Client: The target is an N-acetyltransferase domain-containing protein, with this sequence: MSPSLTVRRIAADQGAVFRELRTASLREAPYAFGETLEDALSADAATFDATAAEHAVSFIATTFILYTEGHPAGLVEAYFDDTAARRAFVCELWVAPAVRHLRGGELLVDTASAWLAGEGAMEIYAWVADANRNAMRFYEALGFGPTGEHRRVVRAPEQAESLLVRHVPTTSQVFQQ

The starting minibinder is: MRKKEEDRTPEEREALKAELVGILLKQLAELIRKFANGESGDMTEEQFQRQVQLGIRSIERVLAS

Modelled complex:
């Protein structure tokens, strides 16, 4: 029997929850951008409060939180980038290891994709590290495919990422259950 | 630091609404500025107007809360 899973958009009063989940994600994964884990852990509580408030209402960027039995256990960010293409992205996907087997990552990405589609996105993008085979398989299983676009991580240029894309279904009737 | 909704006074609730509307107004103003200055790439006028409407509806939701 699997625990109950829910995903909800971040609320303006959830800065502390946001901070705890982001800190947990950084402790698990090396911080590839040159900022130290110490810098991320010492980030001002006001910064997390401001982001929670922004993401609770923004039509440009938001955060979804995964709950297992009512407890926060993961997150994902969804946003439209600031380039001319205005591409819609999911990023910062993390699920706590203890509940990773419960398909919470799929629920997070599907919820974020639905929000992006409701905000007008026709395609959903994700940057995935080339070396992260599990993430590649995860996104491919959700219908993401390669675009052929690549980038290097600024502070770790030996680390490459590939841009993946998923097309949004053309009607909301695709899943009428 | 931010109080839970049930712990706020009416005055604190109104202050939060004003803060959230301010965030949305800034985002909407930047969207408009970029489009007016030709800095939105291949965004069509229809896409722009849809984004403006989403911003306006977001402000309305905050004000109604």
């Amino acid at each position: 029997m699997s625990p109950s899973l829910t995903v909800r958009r971040i609320a303006a009063d959830q800065g502390a929850v946001f901070r705890e989940l982001r800190t947990a994600s950084l402790r698990e994964a090396p911080y590839a951008f040159g900022e130290t884990l110490e810098d991320a852990l010492s980030a001002d509580a006001a910064t997390f409060d401001a982001t929670a408030a922004e993401h609770a209402v923004s039509f440009i960027a938001t955060t979804f939180i995964l709950y297992t039995e009512g407890h926060p256990a993961g997150l994902v960010e969804a946003y439209f980038d600031d380039t001319a293409a205005r591409r819609a992205f999911v990023c910062e996907l993390w699920v706590a290891p203890a509940v990773r087997h419960l398909r919470g990552g799929e629920l997070l990405v599907d919820t974020a994709s639905a929000w992006l589609a409701g905000e007008g996105a026709m395609e959903i993008y994700a940057w995935v590290a080339d070396a992260n085979r599990n993430a590649m398989r995860f996104y491919e299983a959700l219908g993401f495919g390669p675009t052929g676009e690549h980038r290097r991580v600024v502070r770790a240029p030996e680390q490459a990422e590939s841009l993946l894309v998923r097309h949004v279904p053309t009607t909301s009737q695709v899943f009428q259950q | 630091m931010r109080k839970k909704e049930e712990d706020r006074t009416p005055e604190e609730r109104e202050a939060l609404k004003a803060e959230l509307v301010g965030i949305l107004l800034k985002q909407l103003a930047e969207l408009i500025r970029k489009f007016a200055n030709g800095e939105s790439g291949d965004m069509t006028e229809e896409q722009f107007q849809r984004q403006v409407q989403l911003g306006i509806r977001s402000i309305e939701r905050v004000l109604a809360s």

Consultant: All the structures and binding effects discussed here are computed predictions, and none is a measurement.

Client: What does Q51M do in the binder's second helix?

Consultant: Computed binding goes up, and this candidate becomes the parent. Q51 only grazes the target's F59 and E119, whereas methionine packs against F59. A flexible, nonpolar side chain plausibly suits that aromatic ring.

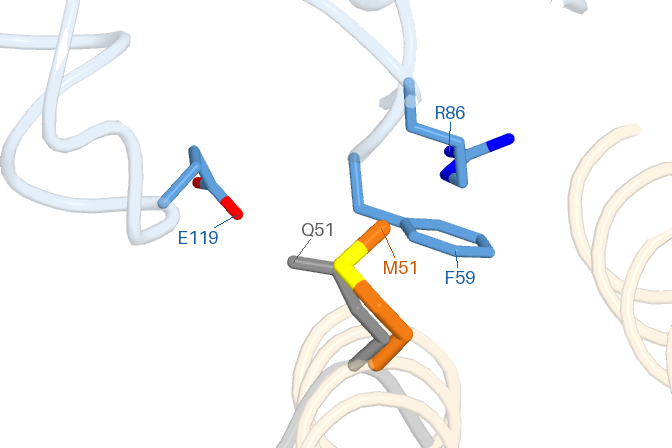
Q51M near target F59, R86 and E119, with the old side chain gray, the new one orange and target residues blue. Throughout, dashed lines are the polar contacts of just the one model drawn; the discussion ignores those that don't recur across predictions.

Client: How about K4N+K34Y, in the N-terminal loop and first helix?

Consultant: The pair is strongly disfavored, with no reliable bound structure. K4 only brushes target D13, but K34 forms a salt bridge with target D82. Uncharged tyrosine cannot keep that bridge, a possible cause, though neither edit is seen alone.

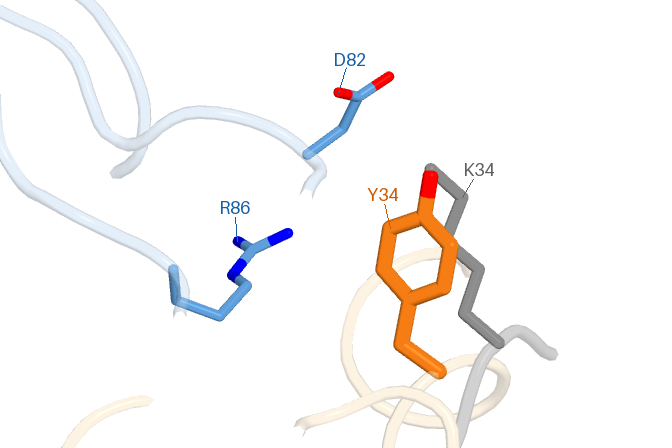
K34Y with target D82 and R86.

Client: And R2K+K34R, which keeps both positive charges?

Consultant: It is a much poorer predicted binder. Loop residue R2 hydrogen-bonds to the target's A12 backbone and packs on A12 and D13, while lysine only skims D13 and D49. R34 loses the bridge to D82, and binder M1 leaves target A16. Binder D42 gains contact with target A84, but keeping the charges evidently isn't enough.

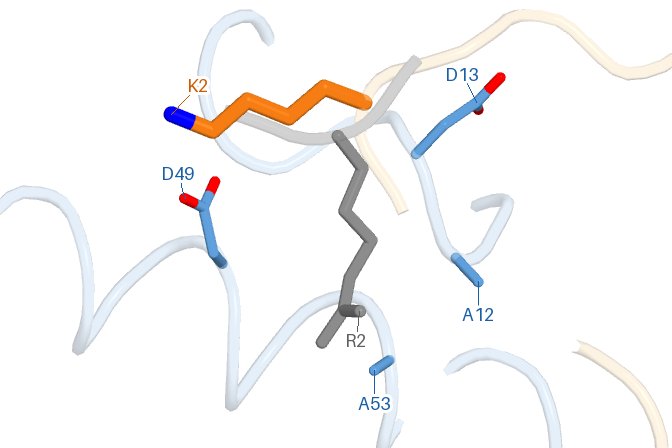
R2K with target A12, D13, D49 and A53.

Client: What happens with M1H+Q27A+R50M+M51Q?

Consultant: Computed binding drops sharply, and the binder's placement becomes uncertain. In the parent, M1 packs on target A16, and Q27, in the first helix, hydrogen-bonds to target E54 and S58 while resting against F59 and I60. Alanine cannot make those side-chain bonds. The M51 packing and a faint R50 contact with target G120 are also at stake, so the cause is unresolved.

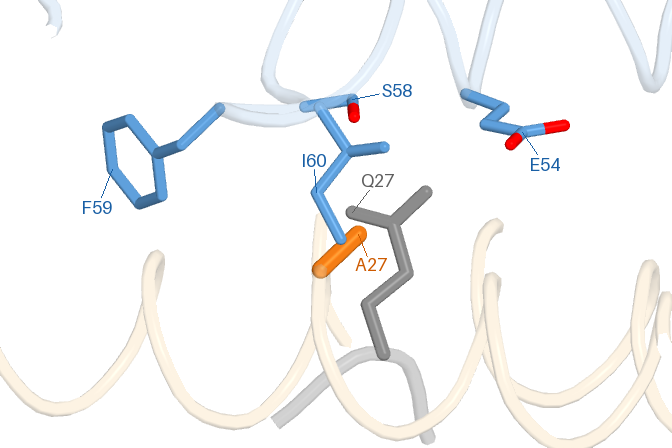
Q27A with target E54, S58, F59 and I60.

Client: What about L20W+L28V+K34Q+G41V?

Consultant: That is predicted to be highly deleterious, leaving no dependable pose. L20, in the first helix, fits against target A53 and V57, where tryptophan may be too bulky. Glutamine also removes the charge facing D82. L28 and loop residue G41 only graze target F59 and A84, respectively, but any of these edits could contribute.

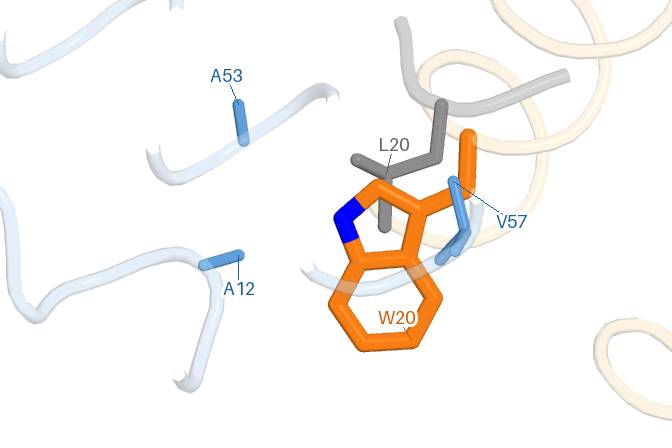
L20W with target A12, A53 and V57.

Client: And M1N+R2M+Q27V+L28F?

Consultant: The calculation heavily disfavors it and finds no convincing complex. The edits replace the M1 and R2 side chains that hold the binder's tip near target A12 to A16, remove Q27's polar group and enlarge the residue beside F59. Their effects can't be separated.

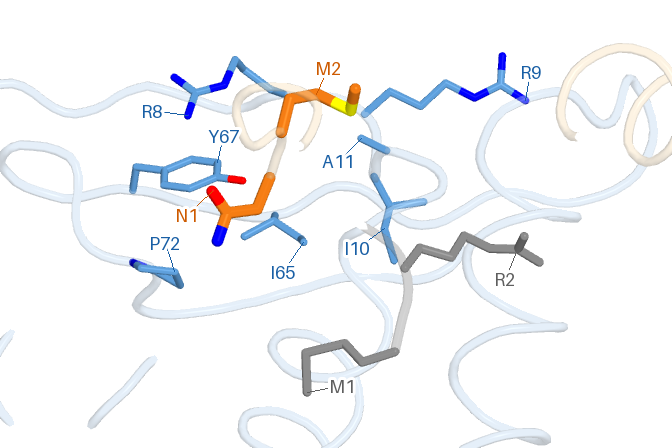
R2M and M1N, overlaid on the parent's pose, with target R8, R9, I10 and A11.

Client: How does E19L+S40A fare, in the first helix and the loop after it?

Consultant: Computed binding falls a long way. E19 and S40 lightly touch target A53 and A84, respectively, and their replacements make no lasting contact. Elsewhere, M1 loses A16 and R2 loses A12, although Q27 gains packing on S58 and D42 on A84. The loosened N-terminus may matter, but the local contacts don't explain so large a loss.

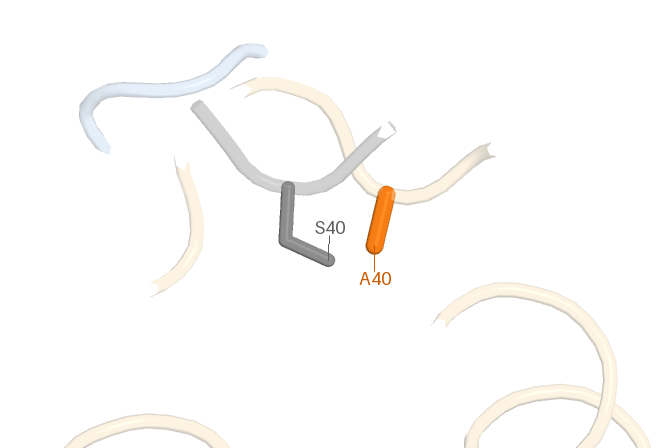
S40A, with no target residue close enough to draw.

Client: What does R8M+L28I give?

Consultant: A better predicted binder, which becomes the parent. I28 packs on the F59 ring that leucine only grazed. In the N-terminal loop, M8 gives up arginine's salt bridge with target D13. That loop's contacts shift: M1 gains target G15 and A45, and R2 trades packing on A12 and D13 for a backbone hydrogen bond to D49. Either edit could be responsible.

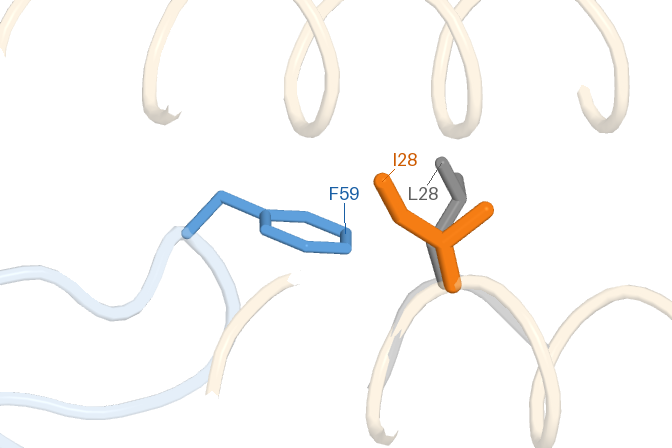
L28I with target F59.

Client: What about L54R in the second helix?

Consultant: It is predicted to be neutral, so the parent stays. Leucine packs on target F59, whereas arginine lies against target E119, forming a salt bridge and a hydrogen bond to its backbone. The polar gains seem to offset the lost nonpolar contact.

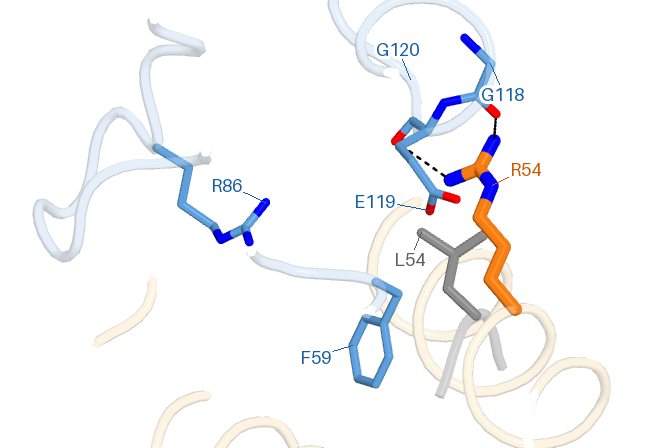
L54R with target F59, R86, G118, E119 and G120.

Client: And S58A, further along that binder helix?

Consultant: Computed binding is essentially unchanged, and the edit isn't kept. Serine brushes the target's V57 and F59, and alanine only V57. The hydroxyl apparently contributes little.

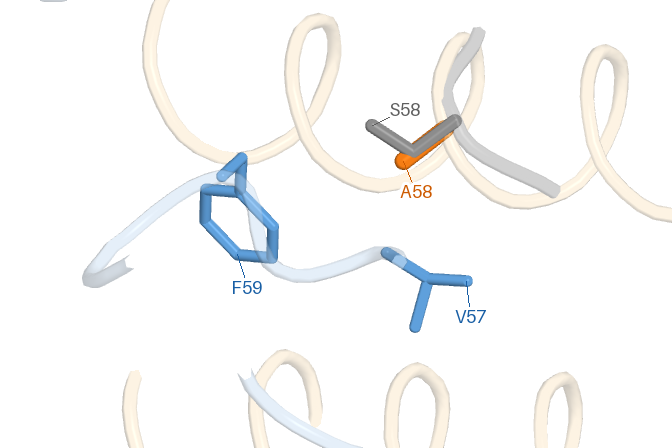
S58A with target V57 and F59.

Client: What does Q27E do?

Consultant: The calculation has no real preference, so Q27 remains. Glutamate keeps the hydrogen bond to target S58 and the packing on F59 and I60, adding packing on S58 and a bond to the F59 backbone. However, the bond to target E54 gives way to a close pair of negative charges, which may cancel the gains. Binder I23 also takes over from V62 against target V57.

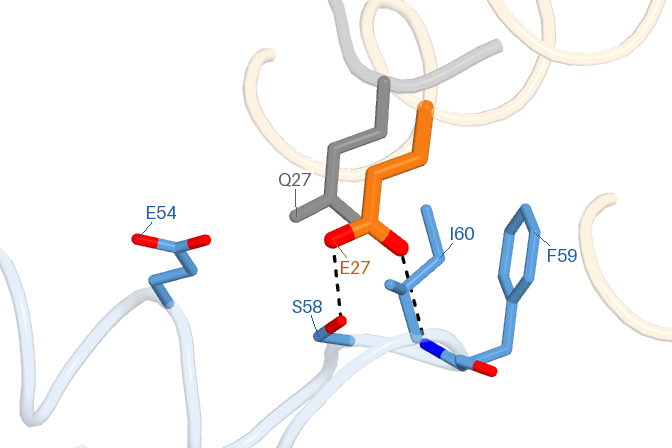
Q27E with target E54, S58, F59 and I60.

Client: And Q27T at the same position?

Consultant: It is computed to be very unfavorable, with no trustworthy pose. Threonine is polar but short and branched near the backbone, so it probably can't reach target S58 and cover F59 and I60 as glutamine and glutamate do. The same reasoning fits the earlier alanine and valine candidates.

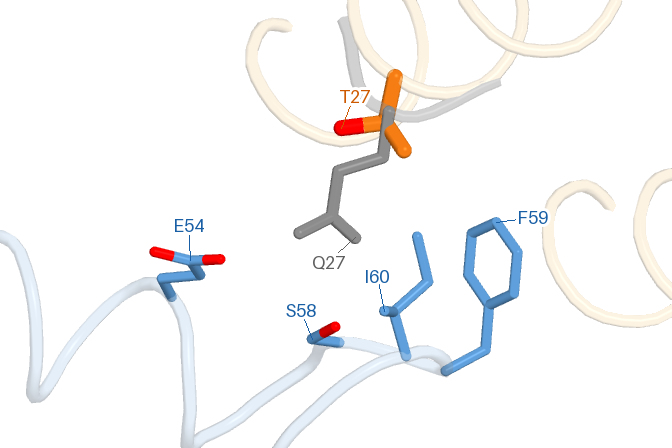
Q27T, overlaid on the parent's pose, with target E54, S58, F59 and I60.

Client: What if M51Q restores the starting residue?

Consultant: That is predicted to be neutral, and methionine stays. In this parent, M51 packs on target F59 and R86, while glutamine hydrogen-bonds to R86. Methionine's earlier advantage seems to depend on context, perhaps because I28 now covers F59 too.

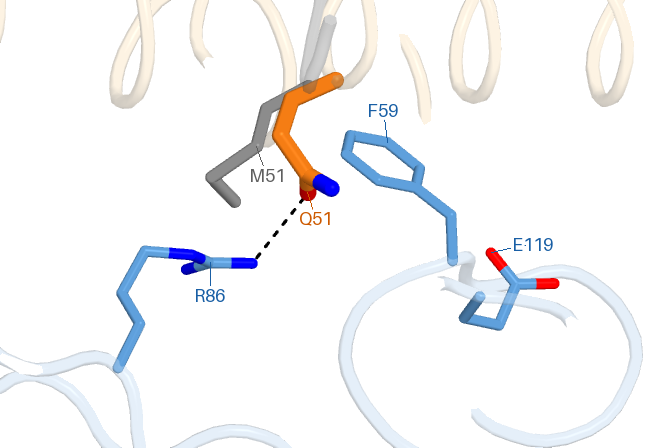
M51Q with target F59, R86 and E119.

Client: How about R2L+M43L, both in loops?

Consultant: Computed binding goes down steeply. L2 packs on target D13, but the hydrogen bonds to A12 and D49 disappear. Binder M1 loses G15 and A45, and L16 loses A12. L43 sits more closely on target R86 than methionine does, so the disturbed N-terminus is the likelier cause, though that is an inference.

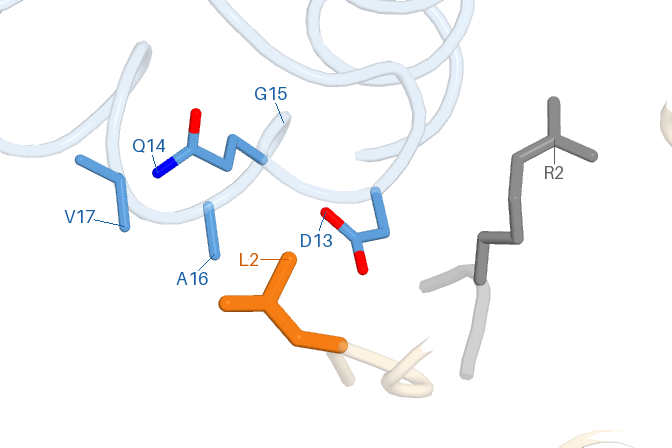
R2L, with the parent overlaid on the new pose, near target D13, Q14, G15, A16 and V17.

Client: What about E19V+L24Y in the first helix?

Consultant: This is a far poorer predicted binder, without a settled pose. L24 nestles against target V57 and F59, where tyrosine's ring may not fit. E19 only skims A53, but it is also replaced in the disfavored E19L+S40A, so its loss can't be dismissed.

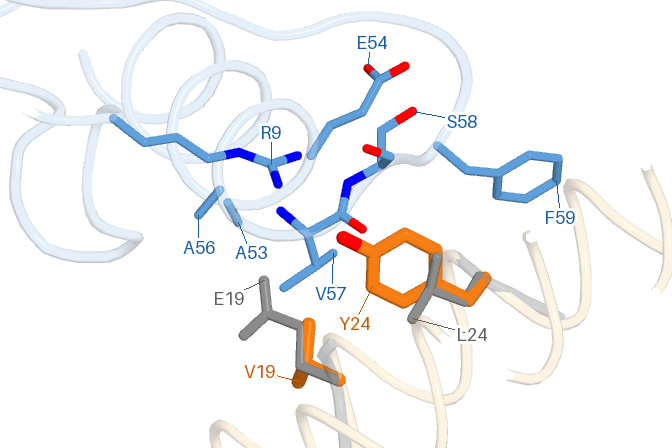
L24Y and E19V, overlaid on the parent's pose, with target A53, E54, V57 and F59.

Client: And L24F+K34R?

Consultant: It is strongly disfavored, and no binding arrangement is predicted with confidence. An aromatic ring again replaces the leucine against V57 and F59, while arginine replaces the lysine paired with D82. Crowding or a disrupted salt bridge could each explain it.

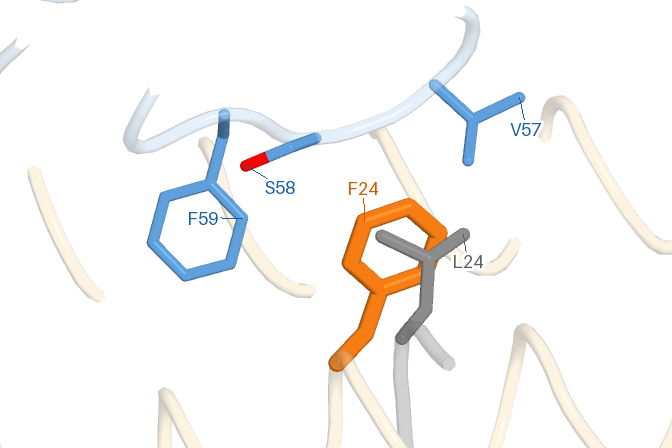
L24F with target V57, S58 and F59.

Client: What does S40G do in the loop between the helices?

Consultant: Computed binding holds level, so the parent is retained. Both residues just brush target A84, and binder R50 gains a hydrogen bond to the E119 backbone. Serine's side chain appears dispensable, which hints that E19L drives the loss in E19L+S40A.

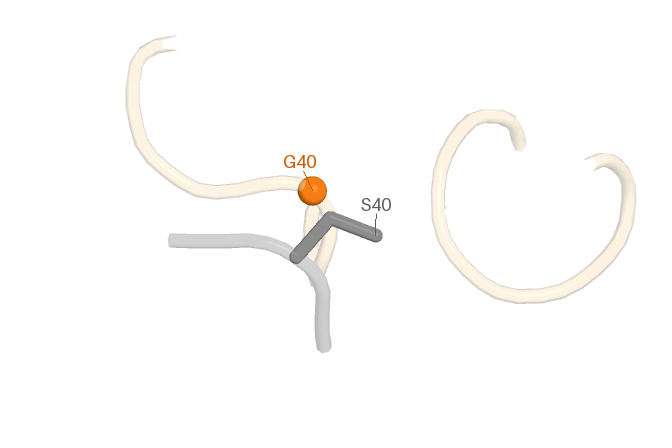
S40G, with no target residue near enough to show.

Client: How does K4P+E5Y+Q27E+L54R fare?

Consultant: It is predicted to be beneficial and becomes the parent. P4 grazes target D13 much as lysine does. Y5 keeps the backbone hydrogen bond to D13 while removing a negative charge beside it. E27 makes the same contacts as before, and R54 bridges to target E119 and bonds to the G118 backbone. Since Q27E and L54R are each neutral alone, relieved repulsion or a loop stiffened by proline may help, but no single edit can be credited.

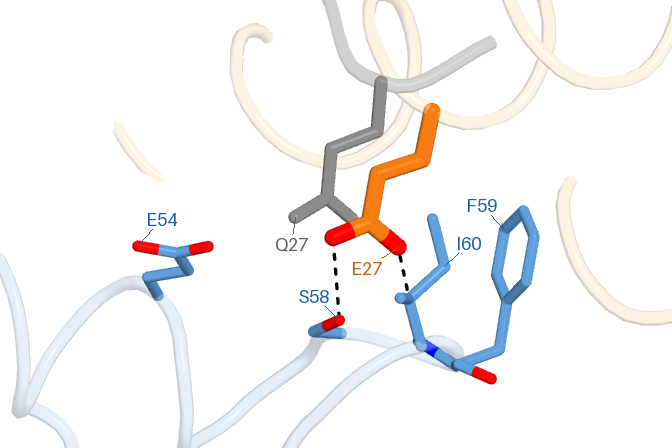
Q27E with target E54, S58, F59 and I60.

Client: Which design is best overall?

Consultant: That candidate, with K4P+E5Y+R8M+Q27E+L28I+Q51M+L54R. It has a confidently modelled interface and is a far better predicted binder than the start. Its sequence is: MRKPYEDMTPEEREALKAELVGILLKEIAELIRKFANGESGDMTEEQFQRMVQRGIRSIERVLAS

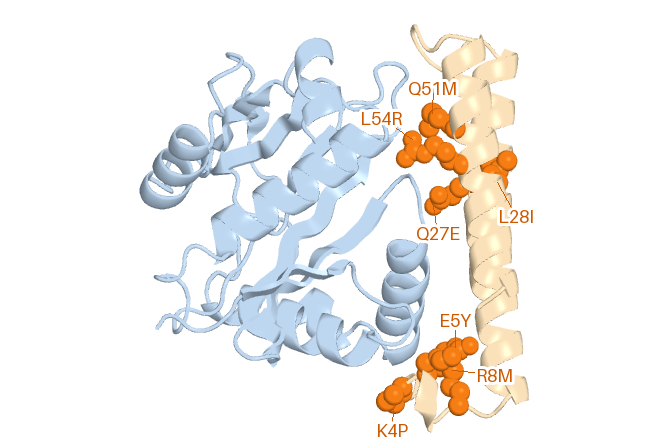
The final complex, with the target pale blue, the binder pale orange and side chains that differ from the start as orange spheres.

Client: So what does this target want from a binder?

Consultant: The predictions favor aliphatic side chains along the first helix, with L20, I23, L24 and I28 covering the target's A53, V57 and F59. Binder position 27 needs a long polar residue, glutamine or glutamate, to reach target S58. At the N-terminus, they favor M1 against target G15, A16 and A45, and R2 bonding to A12 and D49. K34 pairs with target D82.

The second helix is more forgiving, accepting methionine or glutamine at 51, leucine or arginine at 54, and serine or alanine at 58.

The clearest thing to avoid is a short side chain at 27. Aromatics at 20 or 24 and replacements of R2, E19 or K34 are also disfavored, though only ever seen alongside other edits.